# A helical minibinder for a Mesorhizobium DUF982 protein

The starting design was an 82-residue, three-helix minibinder that lay with its first two helices against a largely helical face of its target, a DUF982 domain-containing protein from Mesorhizobium. Nothing was tested at the bench: every structure and every effect on binding was a model's prediction.

The target: MAPIWFVPPVFVKTETGVRHGCNNAKEALEQLKIWTRRGPRWHKAVTLCLSALEGDSIDPHIIRKAFEAAAKEANVYLSPE

The starting binder: SEDDEDEKDEILDLIIELYIIILEIRKRLKKKGSKKKDAISKILKIILKMLKKIFKSIVNADNYEELRKILKMLLRILLALQ

Here is the predicted structure of the unmutated complex.
Amino acid sequence: MAPIWFVPPVFVKTETGVRHGCNNAKEALEQLKIWTRRGPRWHKAVTLCLSALEGDSIDPHIIRKAFEAAAKEANVYLSPE
Amino acid sequence: SEDDEDEKDEILDLIIELYIIILEIRKRLKKKGSKKKDAISKILKIILKMLKKIFKSIVNADNYEELRKILKMLLRILLALQ
Repeated sequence: MAPIWFVPPVFVKTETGVRHGCNNAKEALEQLKIWTRRGPRWHKAVTLCLSALEGDSIDPHIIRKAFEAAAKEANVYLSPE
Repeated sequence: SEDDEDEKDEILDLIIELYIIILEIRKRLKKKGSKKKDAISKILKIILKMLKKIFKSIVNADNYEELRKILKMLLRILLALQ
């Protein structure tokens, strides 16, 4: 079964300051777990990512938008350029 | 308070970890295709639903310390099954 892809990826800043591209719900959840700023956007993104990993049919664009919003909330979002 | 916020974050981390471990266990059980393993998989699905409810309602929790202890105990059990 093909993974559900974010198109385009969402780019975030890692703990070491490196630019990291997140391509799907699994990779997004791995990033969400390490962030310390956890507001409403974080909770929504985690919930959607977990539901997607459980096998729920969720539009990847919805997950991508929620993850992007969580990254901005956490001050780790990087523009695609 | 700051102590409550730290304990809330630890509980959220535990819930996410438990969720991932349970999904991995269920995935392996499906590959083996046993009747007993189907029953275990159903029980694990009930636990996932409970974890999701806790995750959504954590701000209303009365006792973070007791919840944290229960979740840590569950984590130890699931890791032993892995």

Let's walk along the binder's first helix. D9 and D13 met target R38, and L12 rested on target W42 and H43. In the middle, I16 sat among target L29, K33, W42 and V46. Farther along, Y19 reached target L50 and E54, I20 touched target L29, and L23 lay against target L53 and E54. From the second helix, L48 and K52 met target E54, while F55 covered target W42, H43 and V46.

Each variant was made from the running best and compared with it. Residues belong to the binder unless I call them the target's.

## Away from the contact surface

We begin with L14T/A80K, at two positions that had no lasting contact with the target. The calculation was indifferent, and the starting design stayed. Neither new side chain engaged the target, which probably explains why.

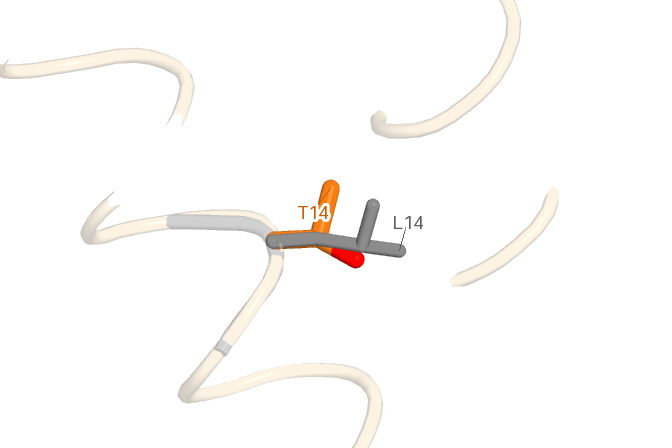
L14T, with the old side chain gray and the new one orange; target residues, blue in the close-ups, are too distant to appear here. Each close-up shows one of several predicted models, with close polar atoms joined by dashes; only those that persist from model to model count as bonds in the text.

## The first helix against target R38 and W42

In L12Q/I20W, the leucine had rested on target W42 and H43, and the isoleucine on target L29. This variant was neither favored nor disfavored, and was set aside. Q12 kept target W42 and hydrogen-bonded to target R38, while W20 spread over target K26, L29 and L53. Both positions seemed tolerant, but the added contacts brought no net predicted gain.

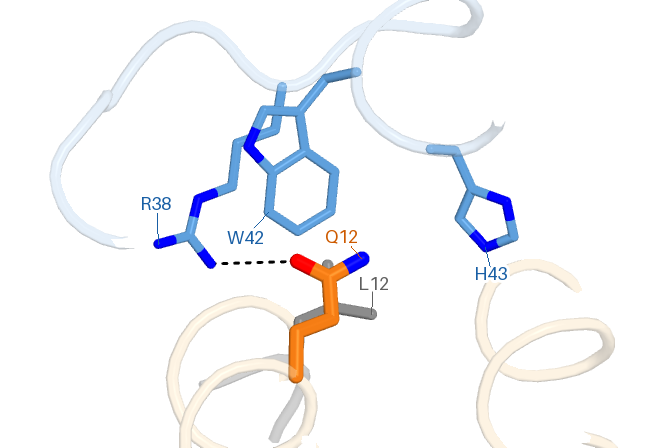
L12Q beside target R38, W42 and H43.

D9P/D13W/I16A/L23V changed both aspartates at target R38, the central isoleucine, and the leucine on target L53 and E54. The calculation strongly disfavored it and could not place the binder reliably. Proline can disrupt a helix, tryptophan cannot form a salt bridge, and alanine fills less space than isoleucine; any of these could have contributed.

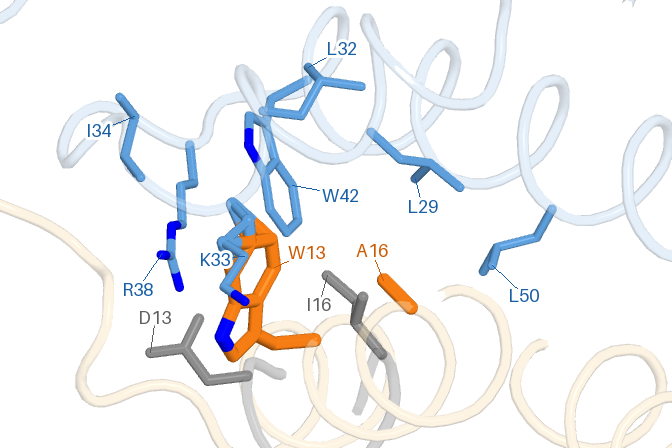
I16A and D13W, with target residues including L29, K33, R38 and W42.

Next came L12I/E17Q/I20V/K56F. L12 had touched target W42 and H43, and I20 target L29; E17 had no regular partner, and K56 only grazed target T47. The variant was disfavored. I12 kept target W42 but lost target H43, V20 scarcely reached target L29, and Q17 and F56 added no contact. Thinner packing along the first helix was a plausible cause.

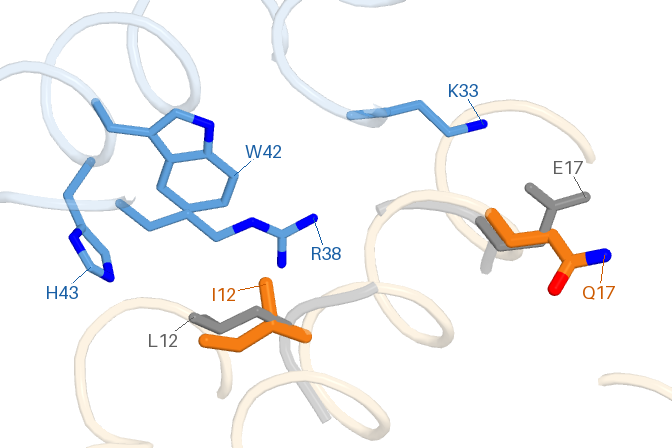
L12I and E17Q near target K33, R38, W42 and H43.

L12N/D13E/I16M replaced the leucine on target W42 and H43, the aspartate paired with target R38, and the isoleucine between target L29 and V46. It was heavily disfavored, with no dependable binding arrangement. Although D13E kept the charge and I16M stayed hydrophobic, side-chain length and shape may have mattered here.

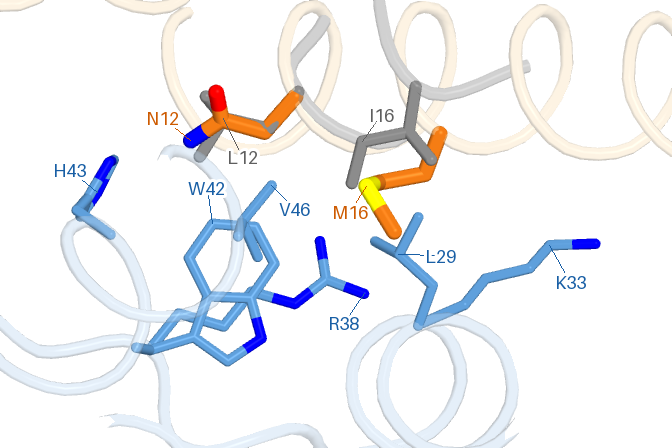
I16M and L12N, with target residues including L29, K33, W42 and V46.

D13W/I16F/L23I/F55Q involved both contacting helices: the salt bridge to target R38, the central isoleucine, the leucine at target L53, and the ring over target W42, H43 and V46. The calculation disfavored it by a wide margin, leaving its position on the target uncertain. Crowding at 16 and lost hydrophobic surface at 55 were possible reasons, but the edits could not be separated.

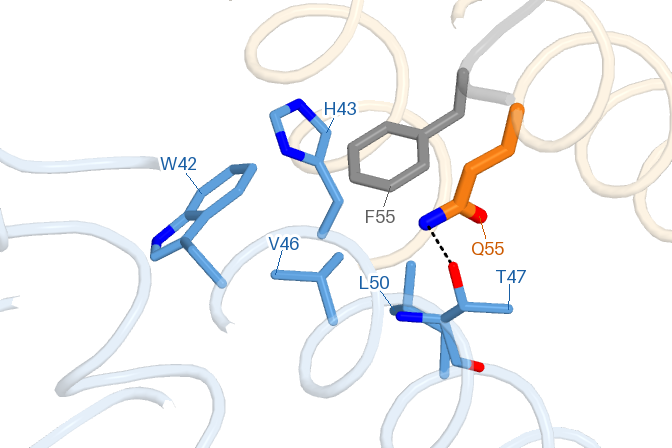
F55Q beside target W42, H43, V46, T47 and L50.

## Across target K33 and L50

In E17S/Y19F, the glutamate had lacked a steady partner, while the tyrosine had lain on target L50 and E54, hydrogen-bonding to the latter. The calculation favored this pair, and it became the running best. S17 hydrogen-bonded to target K33, F19 kept target L50, and K52 settled against target L50, S51 and E54. Meanwhile L23 lost target E54, and F55 lost target H43. Serine may have suited the lysine's position, or removing the tyrosine hydroxyl may have made room for K52; neither edit was tried alone.

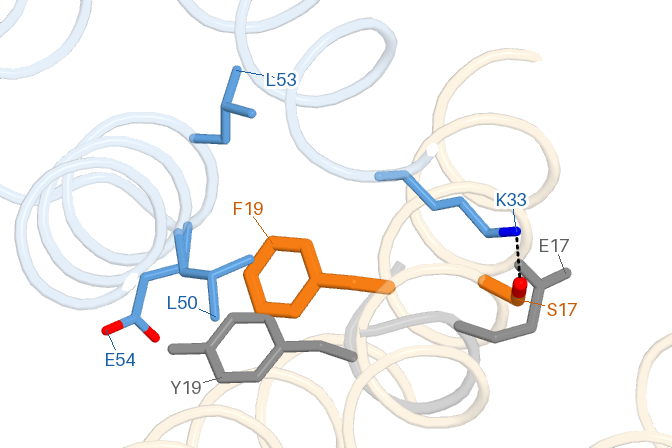
Y19F and E17S with target K33, L50, L53 and E54.

L12Q/D13W/I16E/K52Y altered the residues on target W42 and R38, the central isoleucine, and a lysine that now formed salt bridges with target E54 and D56. It was strongly disfavored, and no trustworthy complex emerged. Burying glutamate among hydrophobic side chains was probably costly, as giving up the salt bridges may also have been.

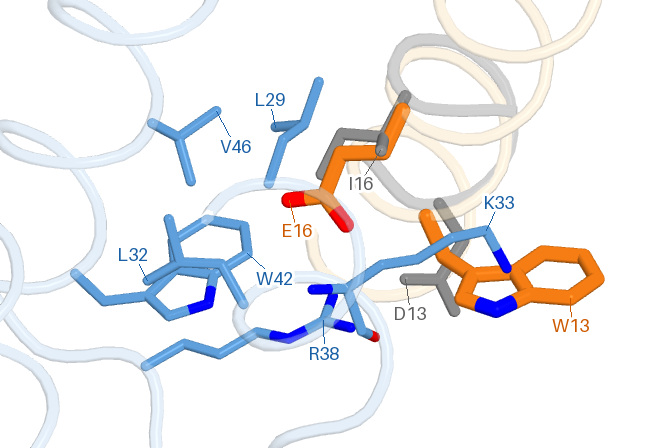
D13W and I16E laid onto the earlier design's pose, near target L29, K33, R38, W42 and V46.

I16W/F55Q changed two residues that shared target W42 and V46 from different helices. The calculation disfavored this sharply and found no convincing placement. Tryptophan may have been too bulky at 16, glutamine too polar at 55, or both.

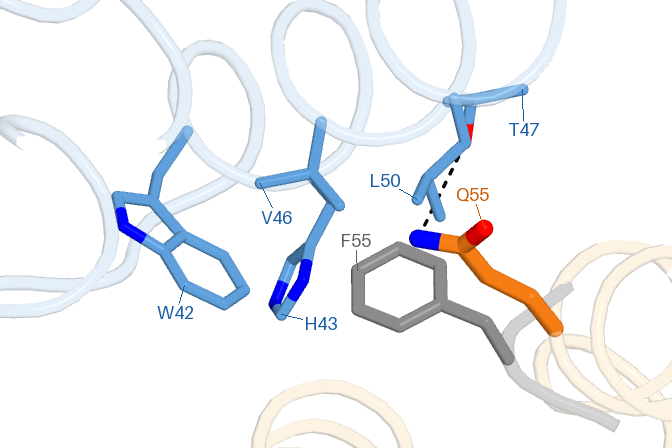
F55Q against target W42, H43, V46, T47 and L50.

## The flanks at target L53 and R38

Of the residues changed in L23V/D38A/I43T/M73T, only L23 had consistently touched the target, at its L53. The result was about level, so the running best stood. Valine still reached target L53 and the other positions stayed out of contact, apparently leaving the interface much as it was.

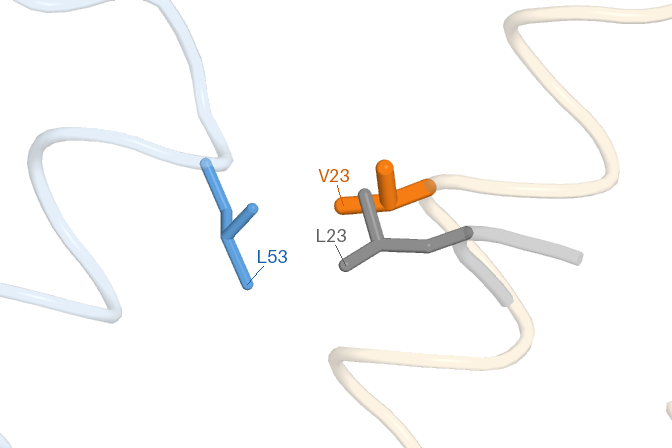
L23V next to target L53.

D13N/K27D/V59A replaced the aspartate paired with target R38, along with two residues lacking stable contacts. This variant was favored by the calculation, and all three edits were carried forward. N13 hydrogen-bonded to target R38 and leaned on target K33, while D27 brushed target M1. I20 gained target E30, though E24 also came near that like-charged residue. A small neutral amide seemed sufficient at 13, but I can't assign it the gain alone.

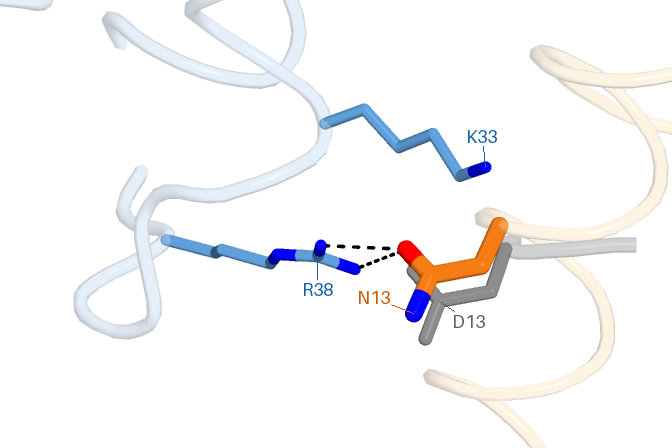
D13N with target K33 and R38.

N13Y/I16Q/F19Y/K52Y then changed that asparagine, the central isoleucine, the ring on target L50, and the lysine paired with target E54 and D56. It was greatly disfavored, and the model could not settle on how it bound. A polar group in the hydrophobic center was one likely burden, and the bulky tyrosines at 13 and 52 could have added to it.

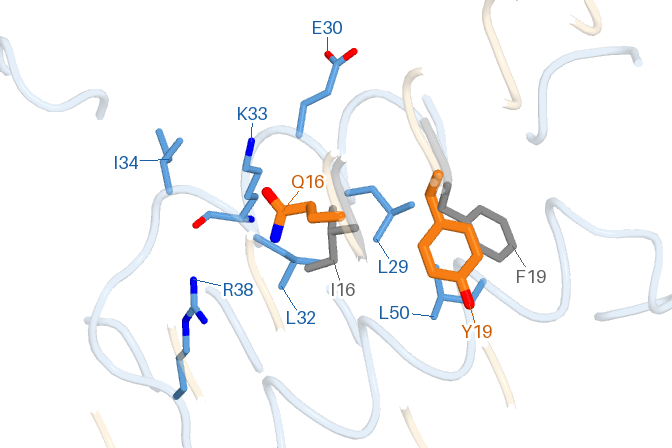
I16Q and F19Y laid onto the earlier design's pose, with target residues including L29, K33, R38 and L50.

For L23I/K49H, the leucine had rested on target L53 and the lysine had only skimmed target E54. The calculation showed no real preference, and neither edit was kept. I23 retained target L53, H49 hydrogen-bonded to target E54, and R26 bonded to the backbone of target L53. The contacts don't explain why these new bonds brought no gain.

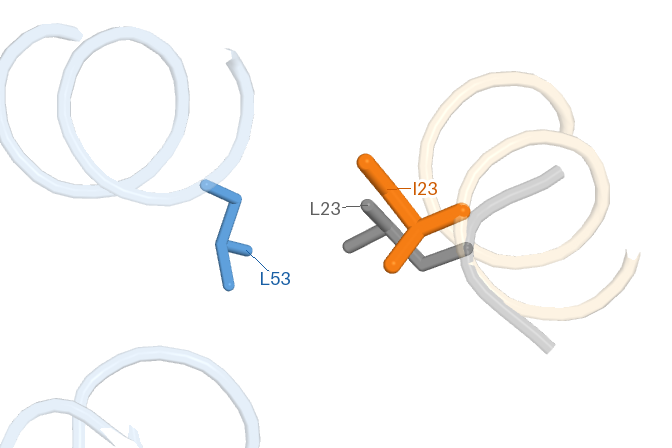
L23I next to target L53.

I16E/F19L/L23F ran along the first helix's hydrophobic stripe, from the patch around target W42 to target L50 and L53. The calculation came down heavily against it, giving no reliable docking. As with the earlier I16E variant, a buried charge was the natural suspect, although the reshaping at 19 and 23 may have contributed.

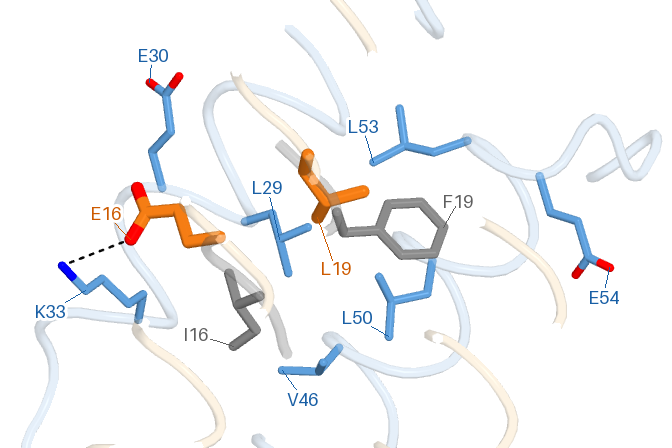
I16E and F19L, with target residues including L29, K33, V46, L50 and L53.

## The rim at target M1 and E54

In K30R/E65D, the lysine had made glancing contact with target M1, and the third-helix glutamate had no steady partner. The variant came out about even and was not retained. Arginine lay more fully against target M1, but contact with the end of a chain may have been worth little.

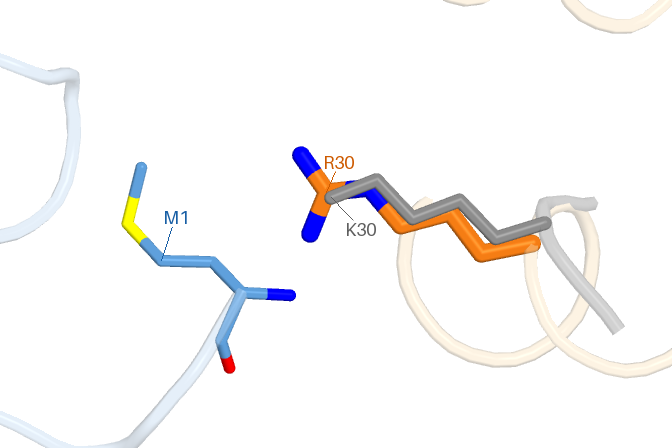
K30R beside target M1.

Now consider L12N/I22A/E24A/K52Q. L12 had touched target W42, and I22 had no persistent contact. E24 had paired with target K26 while sitting near target E30. K52 had lain along target L50 and S51, with salt bridges to target E54 and D56.

The calculation favored the set, making it the running best. N12 still touched target W42, and neither alanine engaged the target. Q52 gave up the salt bridges but stayed against target L50 and E54 and hydrogen-bonded to target S51. R26 bonded to the backbone of target L53 and E54, and K49 settled onto target E54, while I20 and K56 lost their packing on target E30 and T47. Relief of the repulsion at 24, or a closer fit around target E54, may have outweighed the losses.

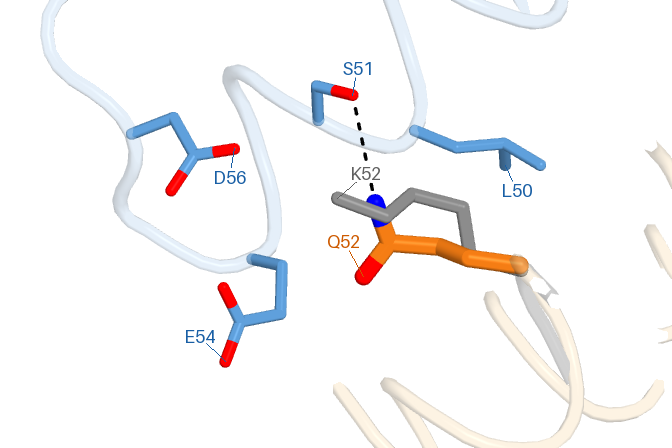
K52Q with target L50, S51, E54 and D56.

## The aromatic contacts from target W42 to L50

F19Y/R26L/F55T changed the ring on target L50 and E54, the arginine holding the target's backbone, and the ring that now spanned target W42, H43, V46, T47 and L50. It was strongly disfavored, with no well-defined complex. Tyrosine at 19 had been compatible with docking in the starting design, so losing the arginine's hydrogen bonds or the ring at 55 seemed the likelier cause.

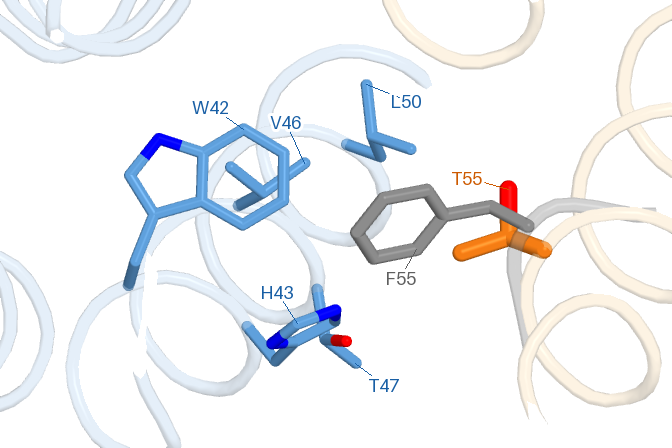
F55T laid onto the earlier design's pose, beside target W42, H43, V46, T47 and L50.

D27S/K45E/F55W/K56Y changed that same ring at 55, plus D27, K45 and K56, which had lightly touched target M1, E54 and T47, respectively. The calculation disfavored it by a large margin. Yet W55 covered the same residues and hydrogen-bonded to target T47, while Y56 met target T47 and bonded to target S51. S27 and E45 made no lasting contact, and both F19 and K49 lost hold of target E54. The larger rings may have shifted the binder, or E45 may have repelled that acidic edge.

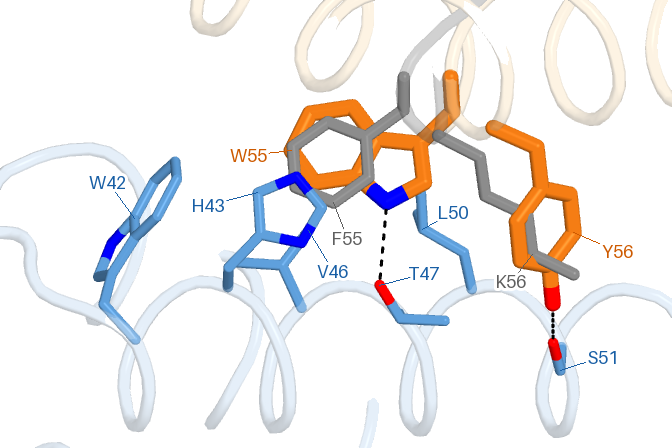
F55W and K56Y with target W42, H43, V46, T47, L50 and S51.

## The whole interface

The best design overall carried L12N/D13N/E17S/Y19F/I22A/E24A/K27D/K52Q/V59A. The calculation strongly favored it over the start and predicted its interface with confidence.

Its sequence: SEDDEDEKDEINNLIISLFIIALAIRDRLKKKGSKKKDAISKILKIILKMLQKIFKSIANADNYEELRKILKMLLRILLALQ

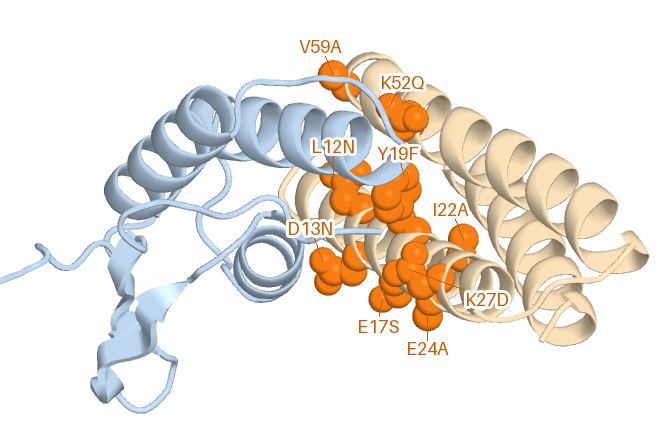
The final complex, with the target pale blue, the binder pale orange, and side chains that differ from the start as orange spheres.

So what did this target want from a binder? The predictions favored a hydrophobic center of particular shape: isoleucine at 16 among target L29, K33, W42 and V46, and phenylalanine at 55 across the target helix from W42 to L50. Beside these, they favored phenylalanine at 19 on target L50, and accepted leucine, isoleucine or valine at 23 on target L53.

Around that center, the favored residues were mostly polar: D9 and N13 at target R38, S17 at target K33, Q52 at target S51, and R26 and K49 around target E54, where L48 also packed. Position 12 tolerated an amide against target W42. Because edits arrived in groups, these preferences describe combinations.

The predictions argued against disturbing the center. Every variant that changed 16 or 55 was strongly disfavored, whether the replacement was smaller, larger or more polar, though always alongside other edits. Large aromatics at 13 and tyrosine at 52 also appeared only in disfavored variants. Extra contacts at the rim were no guarantee of better predicted binding; the favored variants kept I16 and F55 and adjusted the chemistry around them.